User: The target is the Microcin J25-processing protein McjB C-terminal domain-containing protein from Eubacteriales.

Target sequence: MKKLSLLIRKIKTFFKIDFESKVMFCKAFILCGFYRFIILNISFSKVKKLLGEKGKESDFKIDIEHYKIVKEVGFIVKLASSHTPWESKCLVQAMTAQKILKDKGIKTTLYLGVAKERNNMVAHSWLRYGQMFVTGGNGDLNYTRVGCFAK

Starting binder: SSKLDEAMRTVIKLLRKAIRRNPKNKRIQRVARRIIRMLERQLKKEDVDHKAIVEIHNLMFDELDDDDDANQAFKYLFMSLMGIDIPVDVGDD

Co-folded model of the target and the binder:
Amino acid sequence: MKKLSLLIRKIKTFFKIDFESKVMFCKAFILCGFYRFIILNISFSKVKKLLGEKGKESDFKIDIEHYKIVKEVGFIVKLASSHTPWESKCLVQAMTAQKILKDKGIKTTLYLGVAKERNNMVAHSWLRYGQMFVTGGNGDLNYTRVGCFAK
Amino acid sequence: SSKLDEAMRTVIKLLRKAIRRNPKNKRIQRVARRIIRMLERQLKKEDVDHKAIVEIHNLMFDELDDDDDANQAFKYLFMSLMGIDIPVDVGDD
């Protein structure tokens, strides 16, 4: 029942958003599928080339013109990933938002991190533009970085 | 054993493949064997050592960046910690 109610609400939301946001939603939806396929099937040596410059971080300065579009991309990617028939985890979301922002000339940093939760190790990925966290929240609060890529 | 234990065993197999495929690369031989020893120590423990898991990822990411099997080992361990099983070729040739 909860999933059906959420689906109906999400369909109604899609029909209410403007044309440009609809295009971005569809792009995010397709990219989520594409990056899920890439992560599951393609060697990490090749995947790293898609993520950008290893070990580098993008600028922390925020351009006011980018603030609104960066927030919208984060929202649209999260919305689209919740509508895919496949599971779209934090890494797929970060890669999708990264690509959309890169196509708009906006540089970001993708982080990989790990943490210990009681007796378990867990991993997370998040995307940063300036001092904003586009997807995945501020992972530095709970995770130790094990990799980053700027593009 | 636990899911993390199985992931660590798979990473060891991938790193042994890297060692076999790079018989004359002193850095890969030294770093991959170091990581294997670290993983073997973790497999003997009941509690996971966060610092060890971080260092293992850092060594693969920073020191073994040029080896395909080590890159796949990094990905496999990271994705396993995210709860995602990916297929890997552990080198049965």

Advisor: All structures and binding effects here are computed estimates, untested by experiment.

User: The first trial is F74Y. Binder F74 rests against target F44 and L112. What happens?

Advisor: Predicted binding is greatly reduced, so the starting design remains the reference. Tyrosine adds only a hydroxyl, but the modeled complex is too uncertain to show why it matters here.

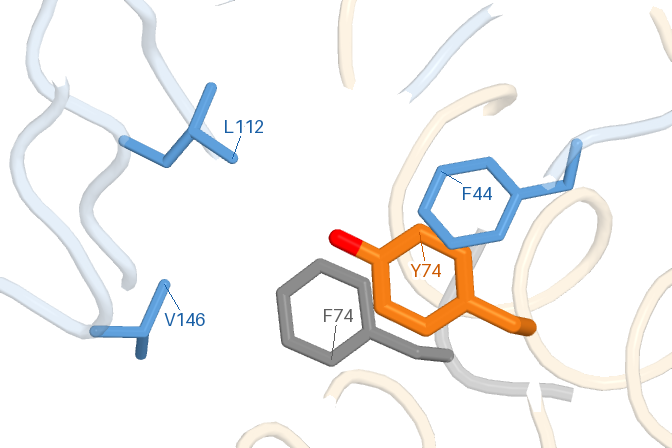
F74Y near target F44, L112 and V146, with the old side chain gray, the new one orange and target residues blue. Throughout, dashed lines are the polar contacts of just the one model drawn; some don't hold up in repeat predictions, and the text doesn't count them.

User: What about L81I? This helix 4 leucine touches target V114, M121, V122 and A123, and forms a backbone hydrogen bond with A123.

Advisor: It is predicted to be harmful. I81 loses V114 and the backbone bond, perhaps because branching close to the main chain hinders its approach to the target strand.

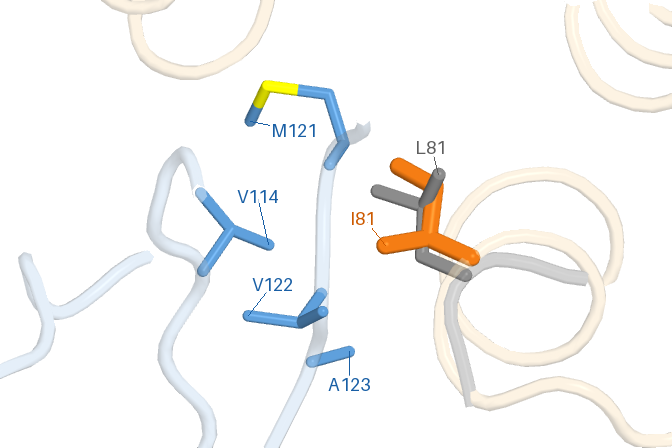
L81I with target V114, M121, V122 and A123.

User: Next is L4Q/H50L. L4, in helix 1, touches target M121. H50, in helix 3, touches target A115, K116 and M121 and hydrogen-bonds to T144.

Advisor: Predicted binding is improved, and this becomes the reference. Q4 adds a hydrogen bond to the M121 backbone, while L50 gives up T144 and M121 to lie against V114, A115 and K116. Binder E46 and V48 also gain backbone bonds to target N119. Leucine may suit this largely nonpolar patch, but the pair shares the credit.

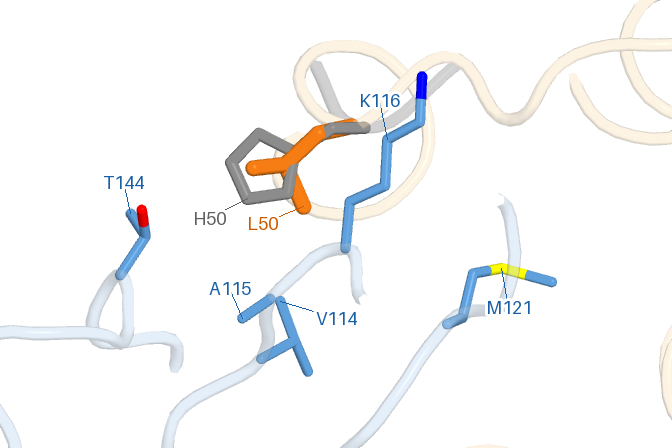
H50L with target V114, A115, K116, M121 and T144.

User: How does F78L fare? The helix 4 ring lies across target L112, G113, V114, A123 and V146.

Advisor: Predicted binding is sharply reduced. L78 keeps only L112 and A123, suggesting that leucine is too small to cover this broad hydrophobic surface.

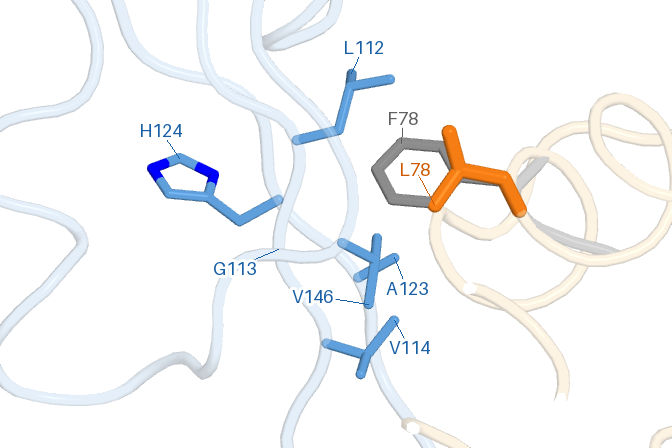
F78L with target L112, G113, V114, A123, H124 and V146.

User: And F61L/K75R? F61, in helix 3, touches target K54, G147 and F149, with a backbone bond to K54. K75, in helix 4, sits by target I39 and F44 and hydrogen-bonds to the I39 and I42 backbones.

Advisor: The pair is predicted to be harmful. L61 loses G147, and R75 bonds to L40 in place of I42. Either thinner packing or altered hydrogen bonding could be responsible.

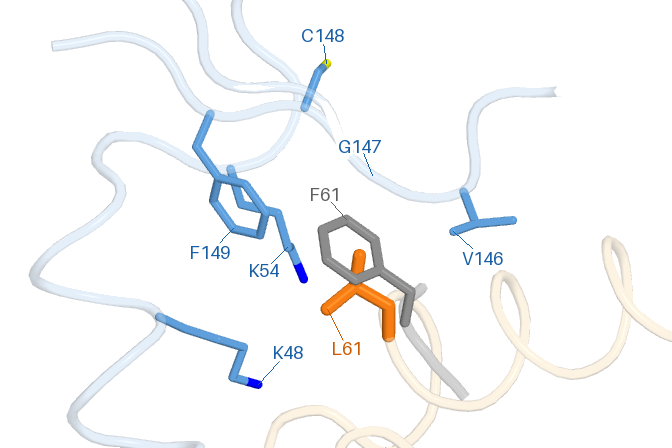
F61L with target K48, K54, V146, G147 and F149.

User: What does H57F do? This helix 3 histidine touches target V146.

Advisor: The replacement is predicted to be helpful and joins L4Q/H50L in the reference. F57 reaches V114 as well as V146. A nonpolar ring probably matches these valines better than polar histidine does.

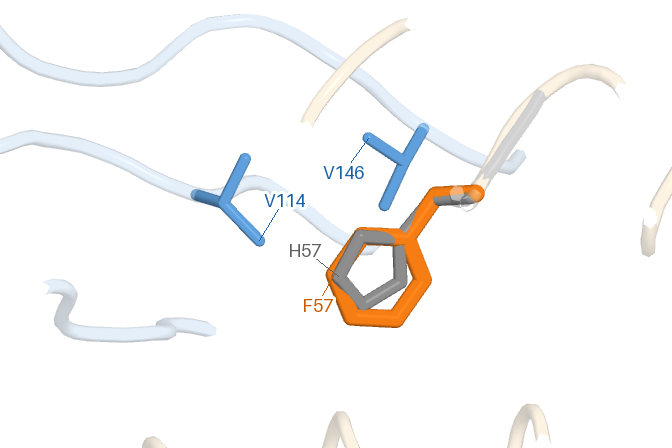
H57F with target V114 and V146.

User: Now N58L/N71D. N58, in helix 3, only grazes target R145 and V146. N71, in helix 4, touches target F44 and hydrogen-bonds to S45 and K48.

Advisor: Predicted binding is essentially unchanged, so the reference stands. L58 settles against V146, while D71 keeps F44, loses S45 and forms a salt bridge with K48. The gains and losses may offset each other.

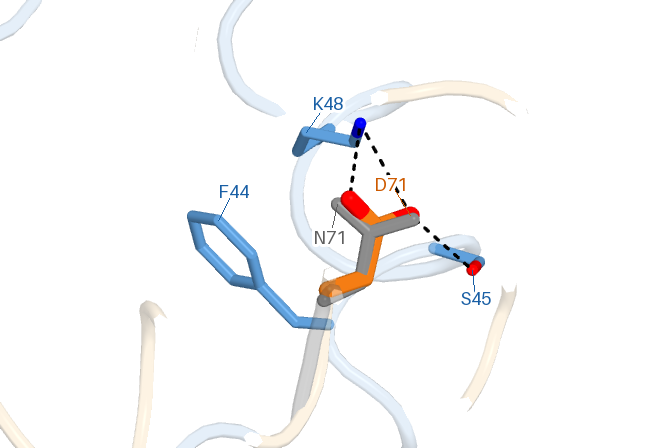
N71D with target F44, S45 and K48.

User: What about Q4L/N58L? Q4 touches target M121 and bonds to its backbone, while N58 again has little contact.

Advisor: Together they are predicted to be harmless, though neither is kept. L4 retains M121 without the hydrogen bond, and L58 meets V146. That hints that H50L matters more than L4Q, although N58L could mask a loss.

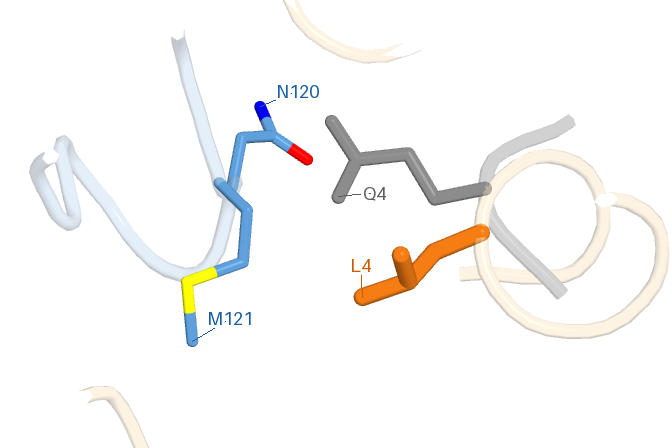
Q4L with target N120 and M121.

User: Next is V48P/F74Y. V48, in a loop, touches target K116, N119, N120 and M121, with backbone bonds to K116 and N119. F74 rests on target F44 and L112.

Advisor: Predicted binding is about the same, and the reference stays. P48 keeps only the K116 bond. Y74 retains both neighbors and hydrogen-bonds to the V146 backbone. Tyrosine can apparently fit here, but the contacts do not explain why it fares so differently in the starting design.

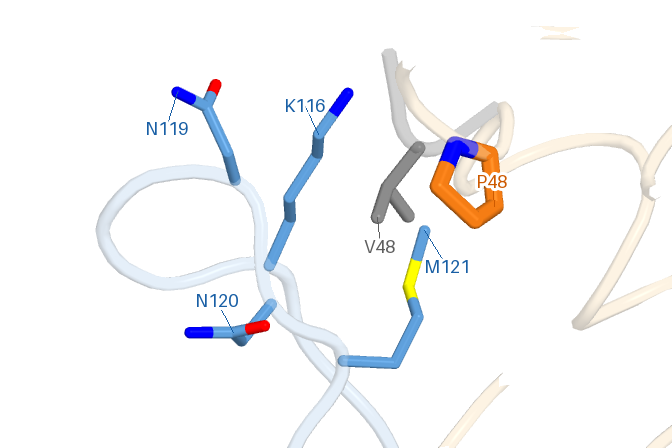
V48P with target K116, N119, N120 and M121.

User: And I53M/F57V, both in helix 3? I53 touches target M121, and F57 spans target V114 and V146.

Advisor: Here predicted binding is reduced. M53 still meets M121, but V57 loses V114. The shorter reach of valine is a plausible cause, though I53M may contribute.

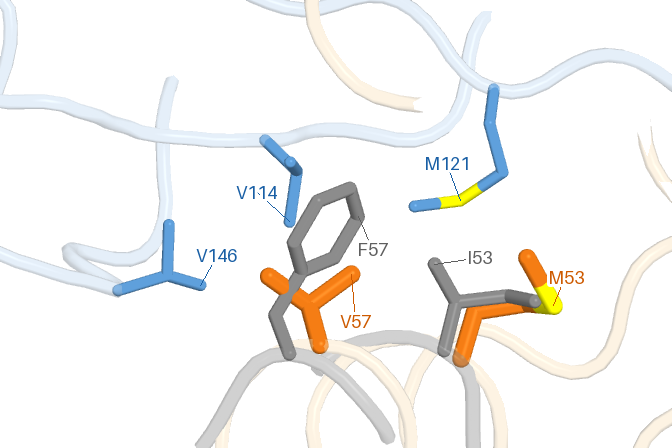
I53M/F57V with target V114, M121 and V146.

User: How about L50M? L50 lies against target V114, A115 and K116.

Advisor: It is predicted to be harmless, with no gain to carry forward. M50 has the same neighbors, so a similarly sized nonpolar side chain seems to serve equally well.

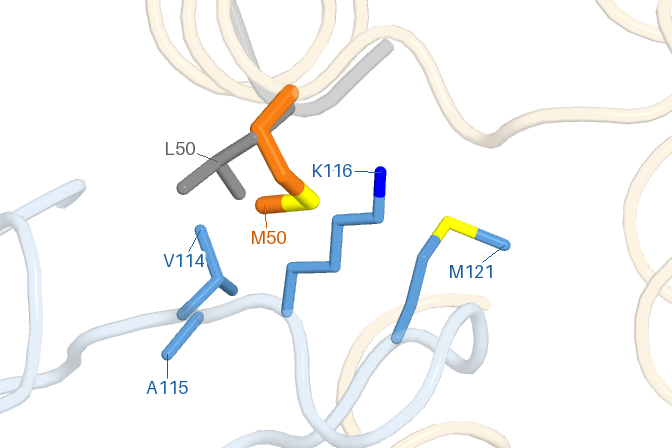
L50M with target V114, A115, K116 and M121.

User: What follows from E46L? This loop residue bonds through its backbone to target N119.

Advisor: The reference holds, with predicted binding about unchanged. L46 has no lasting target contact, and binder V48 also loses its bond to N119, suggesting that these bonds contribute little.

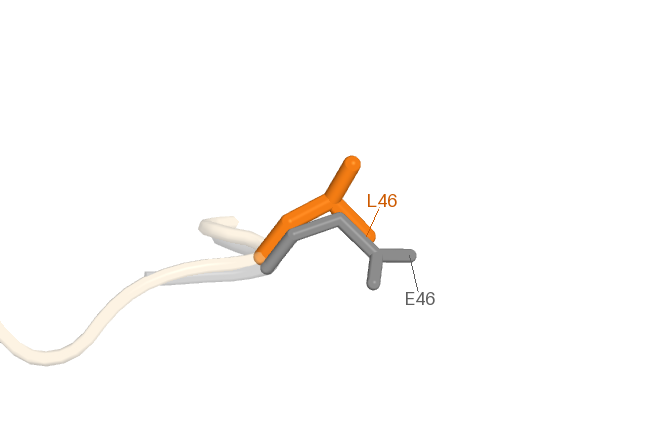
E46L, with no target residue close enough to draw.

User: And V54A? This helix 3 valine touches target T144.

Advisor: Trimming it is predicted to be harmless but brings no advantage. A54 still reaches T144, so the extra bulk appears unnecessary.

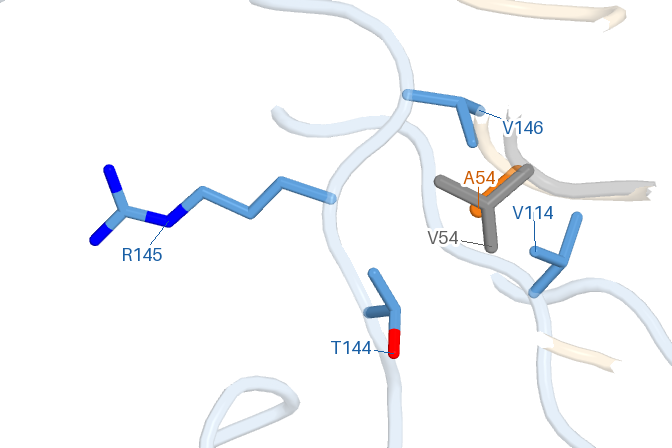
V54A with target V114, T144, R145 and V146.

User: What about S1D? The binder's first residue forms a backbone bond to target N120.

Advisor: Predicted binding is effectively unchanged, and serine stays. D1 makes no persistent contact, which suggests that this terminus is peripheral.

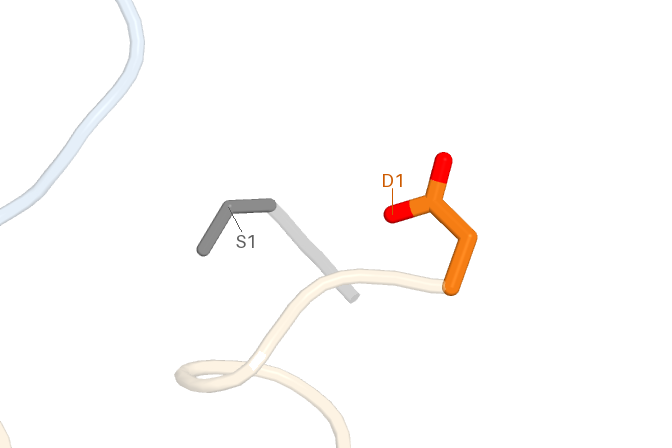
S1D, with the old binder overlaid on the new pose and no target residue close enough to draw.

User: How does F57W/D62T fare? F57 covers target V114 and V146, and D62, also in helix 3, only brushes target K54.

Advisor: The combination is predicted to be very harmful. W57 touches the same valines and T62 hardly meets K54, so their contacts offer little explanation. Tryptophan may be too bulky, or removing a negative charge near K54 may be costly.

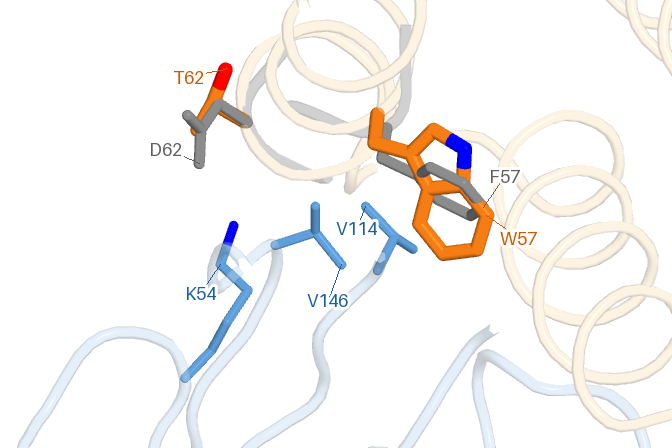
F57W/D62T with target K54, V114 and V146.

User: Which design is best overall?

Advisor: It carries L4Q/H50L/H57F. Its predicted binding is greatly improved over the start, and its interface is modeled with confidence.

Final binder: SSKQDEAMRTVIKLLRKAIRRNPKNKRIQRVARRIIRMLERQLKKEDVDLKAIVEIFNLMFDELDDDDDANQAFKYLFMSLMGIDIPVDVGDD

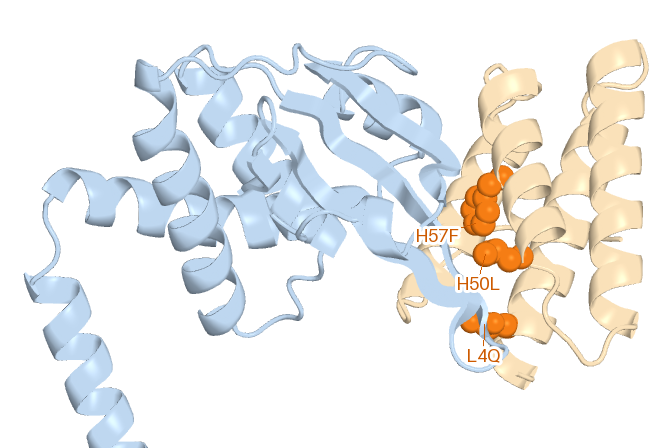
The final complex, with the target pale blue, the binder pale orange and side chains that differ from the start as orange spheres.

User: What does this target want from a binder?

Advisor: The predictions favor nonpolar coverage of the target strands around L112, V114, A123 and V146. On the binder, that means phenylalanine at 57 and 78, leucine or methionine at 50, and leucine at 81 with its backbone bond to A123. Phenylalanine is the safer choice at 74. F61 and K75 are worth retaining, though they are only changed together. Polar side chains at 65, 68 and 71 complement target S45, K48 and K54, while binder positions 1, 46 and 54 tolerate the replacements tried.

The predictions argue against shrinking F78 or putting isoleucine at 81 and, less certainly, against valine or tryptophan at 57. A well-fitted hydrophobic surface appears to matter more than extra hydrogen bonds at its edge.